# Fitting an antibody Fv to D-dopachrome decarboxylase

Our target was D-dopachrome decarboxylase from Neoheterodontei: MPLCFIYTNLKSECFGEDFEENFISCLADTLSKPKDRITVILNAGSRMTYAGEKQDGVLCQIHSIGVFDQERNPDYFHKLCSWLSAETKLEPSRITLQFIDLPAHMVKKGL

Our starting binder was this antibody Fv: VH: QVQLQQPGAELVKPGASVKLSCKASGYDFDFYFINWVKQRPGQGLEWIGNIIGAPNYINYNEKFKRKATLTVDTSSSTAYMQLSSLTSDDSAVYYCVRDFGSSSEPDYWGQGTLVTVSA VL: DIVMTQAAPSVSVTPGESVSISCRSSKSLEASVGSYRLYWFLQRPGQSPQLLIYRASNRASGVPDRFSGSGSGTAFTLRISRVEAEDVGVYYCLQNFGKPDTFGAGTKLELK

Computed backbone of the complex, before any changes:
């Protein structure tokens, strides 16, 4: 179950109403995961210092089970950075992606 | 050195289609948008749409959605725009542009392709 | 669509003097505090457009300091001091805050 947190100082008005749904589609294709298993949380309007400076930036953290490794990650970085750069109108150097691999026992959907 | 190379001119008949090319060099093609811009003779600039190295990342101006189809060939670092059902209103210069200055670096424009739609 | 309005279709200036060109948007272009998705281009006769100012107030690399951008929200100004013959052309503003990206209609700079 991929869980994606996006943090940015960009105002929420910069993002279309379909932003989260569109990013879920990108993640589903990139990670080969079903769309209904993916959650995206957009935290716009944050106060940030990016790389030690007050400049526009995006931090995207993605938590998932069993998809991240040294061989697959470079392709993920390329596709997701390109997409986020597109949608945020920021240079790729302003986009930071963090992948967090989860053991299956560390995450559970409640009942 | 960043370059975008476009053919100088295309002469086409009404009702036909044309596929315009934009060959990029001097940078990592996959990380930058190619934007397409229309300029009719003696008139202003119109944004048609943009595309980035993955075909799932295409944005169209709704005005051009039925007219233009954007594609890329990543292996040759070439962007394409196909214009369909050409009319005299499609006679214009068409530019490809890497990144409208969304970065602190200089923008890069192709020299433009003059499309002339004439019977 | 966000409408970009350049009210003056042309301006005339004596060489060596200064001129200002205005651009207004139908919506705020503020993407973050103090940062605006507004760009200025010059198209010289027979040439492709060239970026002058990005994000309202930042000069692009290689652009002389006699070009400056200012403004906020929905109202923006390009100022050209000590105008030279090579400054002749059409000046366009562009927004990329909202889709589609849109240009102003252009302001032609002419020498007296």
């Amino acid at each position: 179950m991929p869980l994606c947190f996006i943090y940015t100082n960009l105002k929420s008005e910069c993002f279309g109403e379909d932003f989260e749904e569109n990013f879920i589609s990108c993640l589903a294709d990139t990670l080969s995961k079903p769309k209904d298993r993916i959650t995206v949380i957009l935290n716009a309007g944050s106060r940030m210092t990016y790389a030690g400076e007050k400049q526009d930036g995006v931090l995207c953290q993605i938590h998932s089970i069993g998809v991240f490794d040294q061989e697959r990650n470079p392709d993920y970085f390329h596709k997701l950075c390109s997409w986020l750069s597109a949608e945020t109108k920021l240079e790729p150097s302003r986009i930071t992606l963090q992948f967090i691999d989860l053991p299956a026992h560390m995450v559970k959907k409640g009942l | 050195q960043v370059q975008l190379q476009q053919p100088g001119a295309e002469l086409v008949k009404p009702g036909a289609s044309v596929k315009l090319s934009c060959k990029a060099s001097g940078y990592d093609f996959d990380f930058y948008f190619i934007n397409w811009v229309k300029q009719r003779p003696g008139q202003g600039l119109e944004w048609i749409g943009n595309i980035i190295g993955a075909p799932n990342y295409i944005n169209y101006n709704e005005k051009f959605k039925r007219k233009a189809t954007l594609t890329v060939d990543t292996s040759s670092s070439t962007a394409y725009m196909q214009l369909s059902s050409l009319t005299s209103d499609d006679s214009a210069v068409y530019y490809c542009v890497r990144d409208f200055g969304s970065s602190s670096e200089p923008d890069y424009w192709g020299q433009g392709t003059l499309v002339t739609v004439s019977a | 669509d966000i409408v970009m309005t350049q009210a003056a279709p042309s301006v005339s200036v004596t060489p060596g003097e200064s001129v200002s060109i205005s651009c207004r948007s139908s919506k705020s272009l503020e993407a973050s505090v103090g940062s605006y998705r507004l760009y200025w281009f010059l198209q010289r006769p027979g040439q492709s457009p060239q970026l002058l100012i990005y994000r309202a107030s930042n000069r692009a690399s290689g652009v002389p300091d006699r070009f400056s951008g200012s403004g906020s929200g929905t109202a923006f100004t390009l100022r050209i001091s000590r105008v030279e013959a090579e400054d002749v052309g059409v000046y366009y503003c562009l927004q990329n805050f909202g889709k589609p990206d849109t240009f102003g209609a252009g302001t032609k700079l002419e020498l007296k």

The site spanned a helix from His78 to Thr88, the loop from Lys89 to Glu91, and patches around Lys11, Cys26 and Asp56. Binder residues carry H: or L: for the heavy or light chain, and target residues have no prefix. Numbering is sequential along each chain.

Every structure and outcome here was computed, and none was measured in an assay. Each candidate was built from and compared with the best design so far, the reference.

## The heavy chain along the helix and loop

We begin with H:Phe31Leu in CDR-H1, where the ring had rested against His78. The prediction flagged it as probably indistinguishable from the reference, so it was set aside. Leucine kept His78 and reached Lys79, suggesting that a nonaromatic hydrophobic group could serve here too.

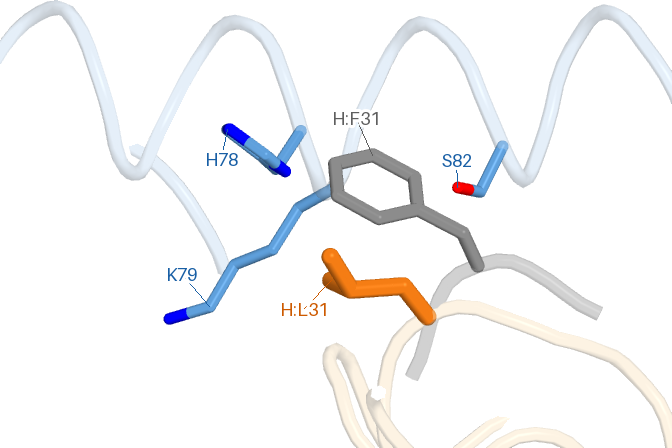
H:Phe31Leu is overlaid near His78, Lys79 and Ser82, with the old side chain gray, the new one orange and target residues blue. Only one of the repeated predictions is pictured each time, with dashes for its possible hydrogen bonds; the text goes by what most predictions agree on, which may be fewer bonds.

H:Ser103Asp changed a CDR-H3 serine that lay against Glu91. By the model, this variant should bind about as well as the reference, and it was not kept. The aspartate made a backbone hydrogen bond with Glu91 but also brought two negative charges together, effects that may have cancelled.

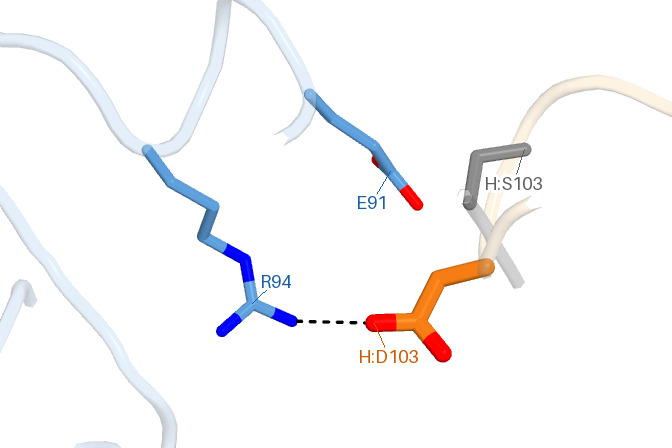
H:Ser103Asp is shown with Glu91 and Arg94.

Next came H:Phe33Tyr, H:Tyr57Arg and H:Asn59Asp together. The original residues had, respectively, contacted Ala86, leaned on Cys26 and Trp83, and grazed Glu87. This sequence was predicted to bind more loosely and was dropped. H:Tyr33 kept Ala86, while H:Asp59 made no lasting contact. H:Arg57 retained Trp83 and formed a salt bridge with Glu87, but L:Lys99 lost its own bridge to that glutamate. The arginine may simply have displaced an existing partner, though no edit could be blamed individually.

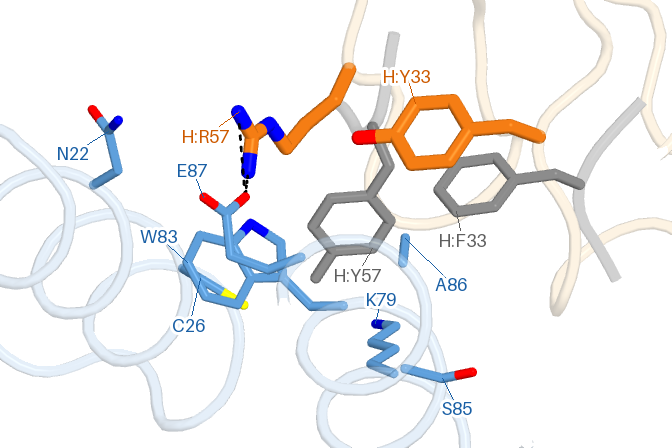
H:Tyr57Arg and H:Phe33Tyr are shown with target residues including Cys26, Trp83, Ala86 and Glu87.

H:Ile52Val shortened a CDR-H2 side chain that had only brushed Ser82. It was expected to leave affinity intact, and the reference stayed. Valine lightly touched Ser82 and Ala86, and its neighbors shifted: H:Ala54 made a backbone hydrogen bond to Ser82, H:Pro55 met Lys79, and H:Tyr57 gave up Cys26 while hydrogen-bonding to Glu87. Those extra contacts brought no clear gain.

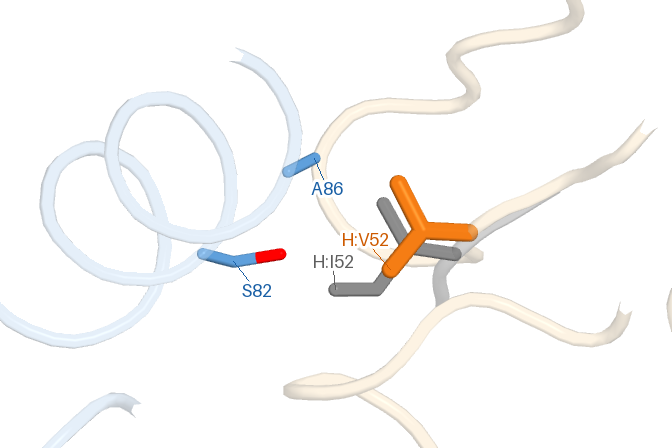
H:Ile52Val is shown beside Ser82 and Ala86.

## The Lys11 patch and the helical face

H:Phe33Ile and L:Ala31Ser replaced the ring on Ala86 and a CDR-L1 alanine whose backbone hydrogen-bonded to that of Lys11. Set against the reference, this candidate was a far weaker predicted binder and was discarded. The model could not place it reliably, so there were no contacts to explain the loss. Isoleucine's branching near the backbone or serine's added hydroxyl might have fitted poorly.

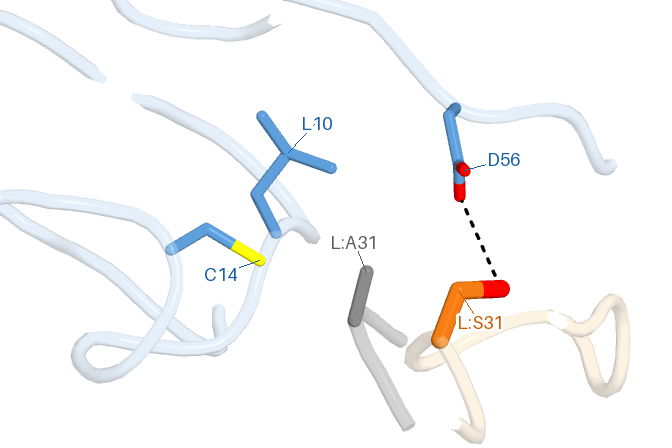
L:Ala31Ser is shown with Leu10, Cys14 and Asp56.

H:Asp28Glu in CDR-H1 and L:Gly98Gln in CDR-L3 altered two residues with no persistent target contact. The prediction marked the pair as probably tighter, and it became the reference. H:Glu28 hydrogen-bonded to His78, and L:Gln98 to the backbone of Glu13. Nearby, H:Pro55 gained Trp83, and H:Tyr57 traded Cys26 for Asn22. Longer polar side chains plausibly reached partners that had been too distant, although their contributions were not separated.

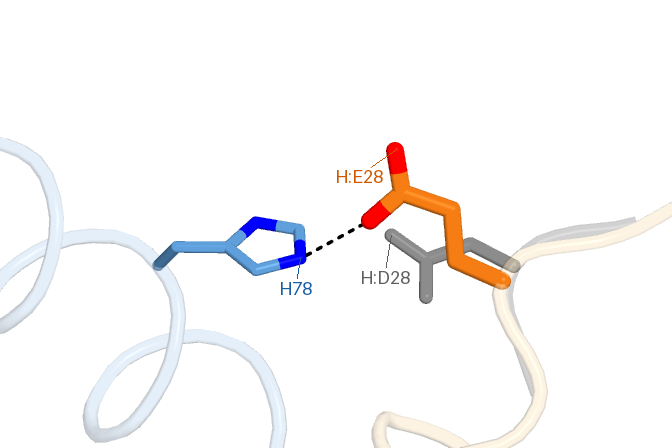
H:Asp28Glu is shown near His78, with the earlier binder laid onto the new pose.

H:Ser103Pro and L:Ala31Thr followed. The serine now only skimmed Glu91, and the alanine still held its backbone bond to Lys11. According to the model, this variant should bind far less tightly, so it was rejected. No trustworthy pose emerged. Proline could have distorted CDR-H3, or threonine could have crowded the close approach to Lys11.

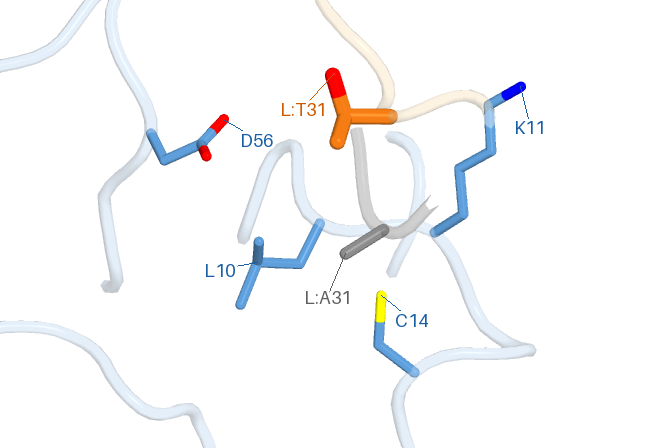
L:Ala31Thr is shown among Leu10, Lys11, Cys14 and Asp56.

Another candidate combined H:Pro55Phe, L:Ala31Pro and L:Asn96Asp. H:Pro55 had nestled against Cys26, Asp29 and Trp83, L:Ala31 had bonded to Lys11, and L:Asn96 had lain against Lys89. The sequence was predicted to bind much more loosely and was dropped, again without a dependable pose. Phenylalanine may have been too bulky, and proline removes a backbone hydrogen-bond donor. All three replacements of L:Ala31 had now accompanied large losses, which cast suspicion on that position, but each had come with other edits.

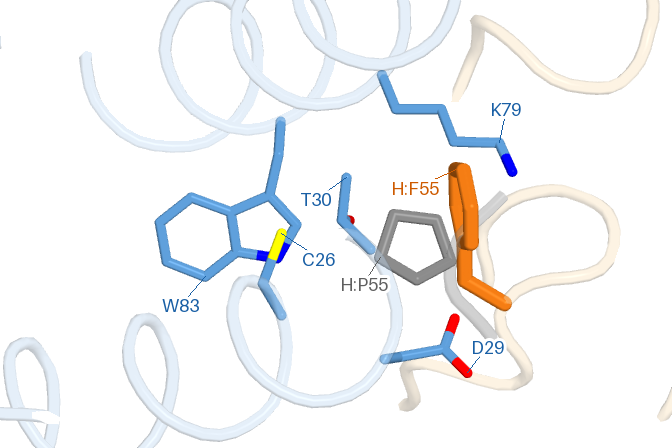
H:Pro55Phe is laid onto the earlier design's pose, near Cys26, Asp29, Thr30, Lys79 and Trp83.

## Around Lys89 and the adjoining helix

H:Ser102Thr, L:Arg37Pro and L:Asn96Gln changed three residues that all touched Lys89; the arginine also hydrogen-bonded to the backbone of Thr88. Together they were expected to lower affinity, and none was retained. L:Gln96 stayed against Lys89, but H:Thr102 merely grazed Glu91 and L:Pro37 lost touch with the target. A weakened hold on Thr88 and Lys89 was a likely cause.

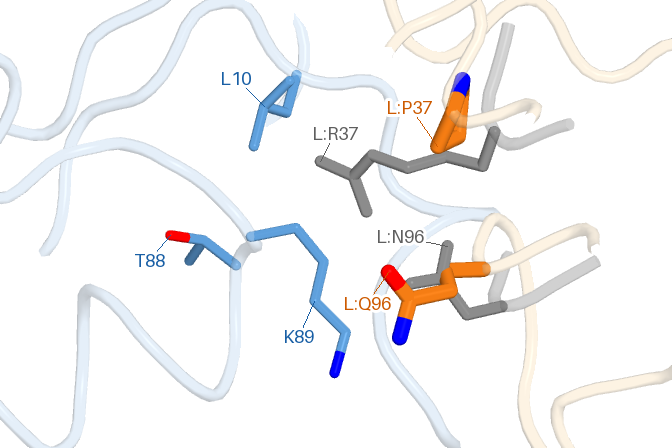
L:Arg37Pro and L:Asn96Gln are shown with Leu10, Thr88 and Lys89.

Then came H:Ile52Val, H:Pro55Val and L:Lys99Arg. In the reference, the isoleucine had no stable contact, the proline sat against Cys26, Asp29 and Trp83, and the lysine bridged to Glu87. This candidate was a far stronger predicted binder and became the new reference.

H:Val55 fitted against Cys26, Lys79 and Trp83, while H:Val52 brushed Ser82. L:Arg99 kept the salt bridge despite lying near the positive Lys89. In CDR-H1, H:Asp30 gained a hydrogen bond to His78, and H:Phe31 reached Cys81 and Pro92. The compact valines may have let the heavy chain settle more snugly on the helix. H:Ile52Val alone had made little difference earlier, so the gain probably involved the other edits or their combination.

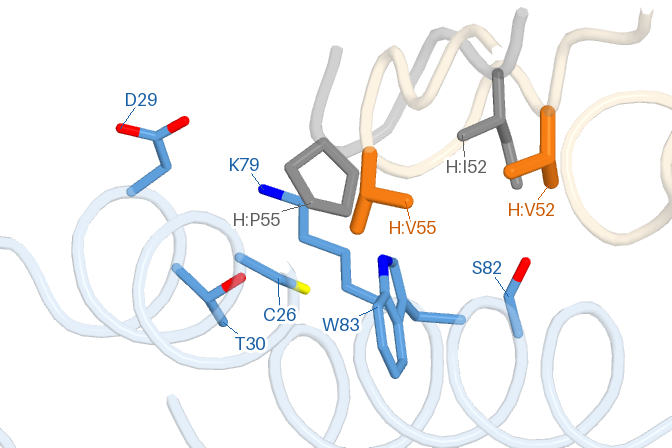
H:Pro55Val and H:Ile52Val are shown with target residues including Cys26, Lys79, Ser82 and Trp83.

L:Arg37Thr changed only the CDR-L1 arginine that bonded to the Thr88 backbone and lay along Lys89. The prediction flagged it as probably looser, so arginine stayed. Threonine, like proline before it, made no lasting contact. Both were presumably too short to reach the end of the helix, where backbone carbonyls can welcome a positively charged hydrogen-bond donor.

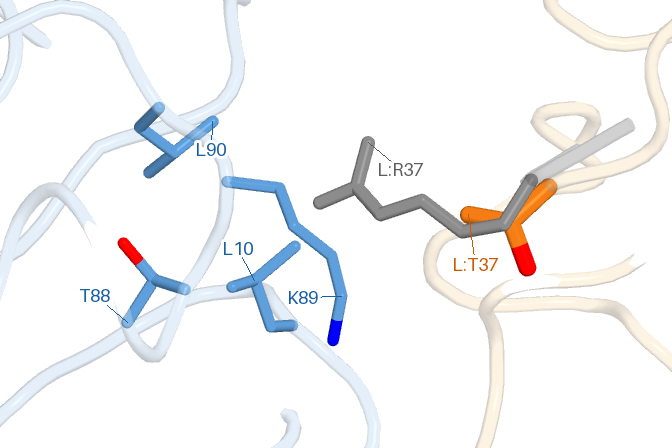
L:Arg37Thr is shown with Leu10, Thr88, Lys89 and Leu90.

H:Phe33Met replaced the CDR-H1 ring resting on Ala86. By the model, this variant should bind more tightly, and it took over as the reference. Methionine kept Ala86 and added Lys89, while H:Val52 closed in on Ser82. Its flexible, unbranched chain probably followed this surface better than a rigid ring. That would also fit the poorer candidates carrying tyrosine or isoleucine here, though their other edits clouded the comparison.

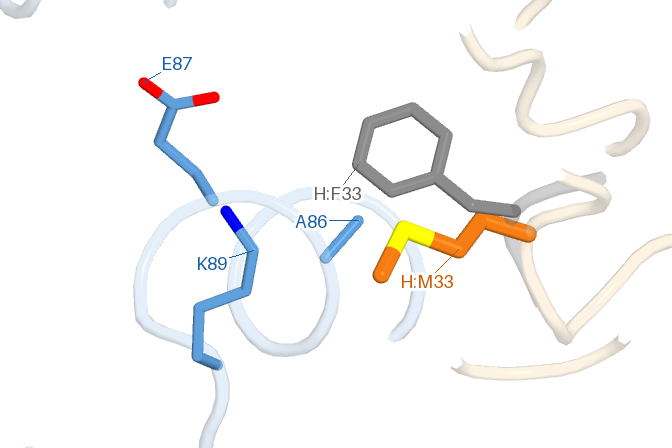
H:Phe33Met is shown with Ala86, Glu87 and Lys89.

H:Asp30Leu, H:Phe31Thr and L:Phe97Gly arrived together. The aspartate had hydrogen-bonded to His78, the heavy-chain ring had covered His78, Cys81, Ser82 and Pro92, and the light-chain ring had met Glu13 and Cys14. The sequence was predicted to bind more loosely and was not kept. H:Thr31 formed hydrogen bonds with His78 and Ser82, but H:Leu30 and L:Gly97 made only glancing contacts. The bonds from H:Glu28 and L:Gln98 also vanished. The new polar contacts apparently could not offset losing these bonds and two aromatic surfaces.

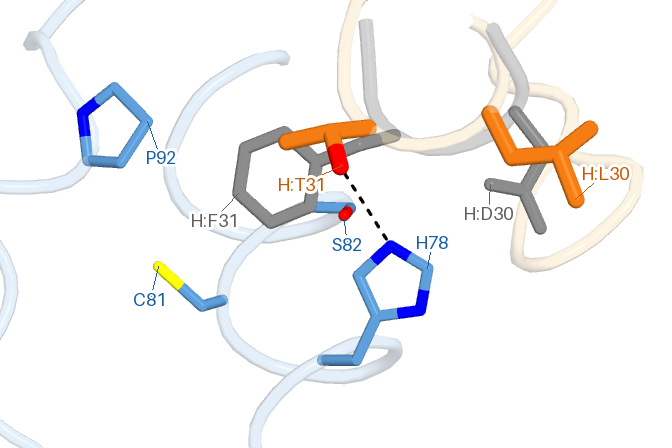
H:Phe31Thr and H:Asp30Leu are shown with His78, Cys81, Ser82 and Pro92.

H:Gly101Leu in CDR-H3 and L:Val33Glu in CDR-L1 changed two residues that had no regular contact with the target. They were expected to leave affinity about the same, so the reference stood. The leucine reached Lys89 and Leu90, while the glutamate found no partner. The contacts did not explain why the added packing brought no gain.

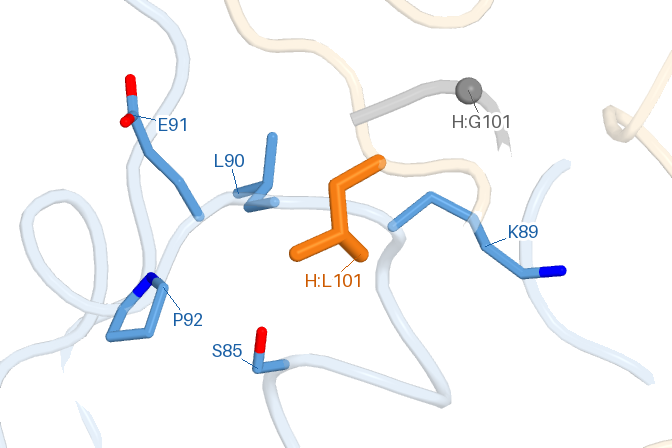
H:Gly101Leu is shown with Ser85, Lys89, Leu90, Glu91 and Pro92.

## The whole interface

The best design was the H:Phe33Met candidate, which also carried H:Asp28Glu, H:Ile52Val, H:Pro55Val, L:Gly98Gln and L:Lys99Arg. Its interface was modelled with confidence, and it was predicted to bind far more tightly than the start.

Its sequence was: VH: QVQLQQPGAELVKPGASVKLSCKASGYEFDFYMINWVKQRPGQGLEWIGNIVGAVNYINYNEKFKRKATLTVDTSSSTAYMQLSSLTSDDSAVYYCVRDFGSSSEPDYWGQGTLVTVSA VL: DIVMTQAAPSVSVTPGESVSISCRSSKSLEASVGSYRLYWFLQRPGQSPQLLIYRASNRASGVPDRFSGSGSGTAFTLRISRVEAEDVGVYYCLQNFQRPDTFGAGTKLELK

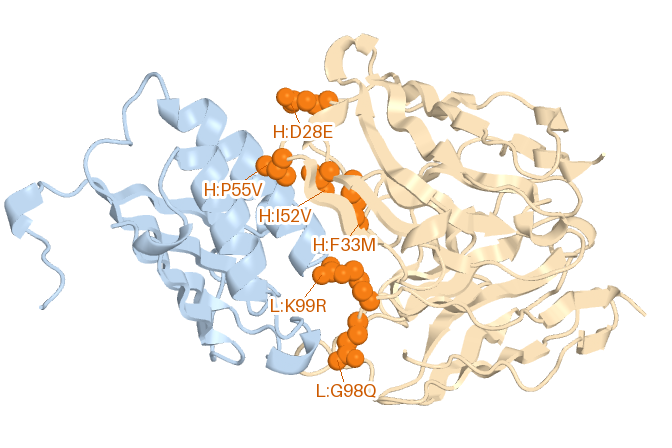
The final complex is shown with the target pale blue, the binder pale orange and side chains that differ from the start as orange spheres.

Along the helix, the predictions favored acidic hydrogen-bond partners for His78 at H:28 and H:30, a sizeable hydrophobic group at H:31, and flexible methionine at H:33. Compact valines at H:52 and H:55 accompanied H:Tyr57 against Trp83, while serines at H:103 and H:104 hydrogen-bonded to Glu91.

On the light chain, they favored arginine at L:37 for Thr88 and Lys89, and a positive partner for Glu87 at L:99. The Lys11 patch was held by a salt bridge from L:Glu30 and the backbone of L:Ala31, with L:Ser32 bonding to Asp56. An aromatic ring at L:97 and a long polar side chain at L:98 engaged Glu13.

The predictions argued most directly against shortening L:Arg37. On evidence from combined edits, they also discouraged replacing L:Ala31, adding a rival partner for Glu87, or stripping the rings from H:31 and L:97 in favor of small residues.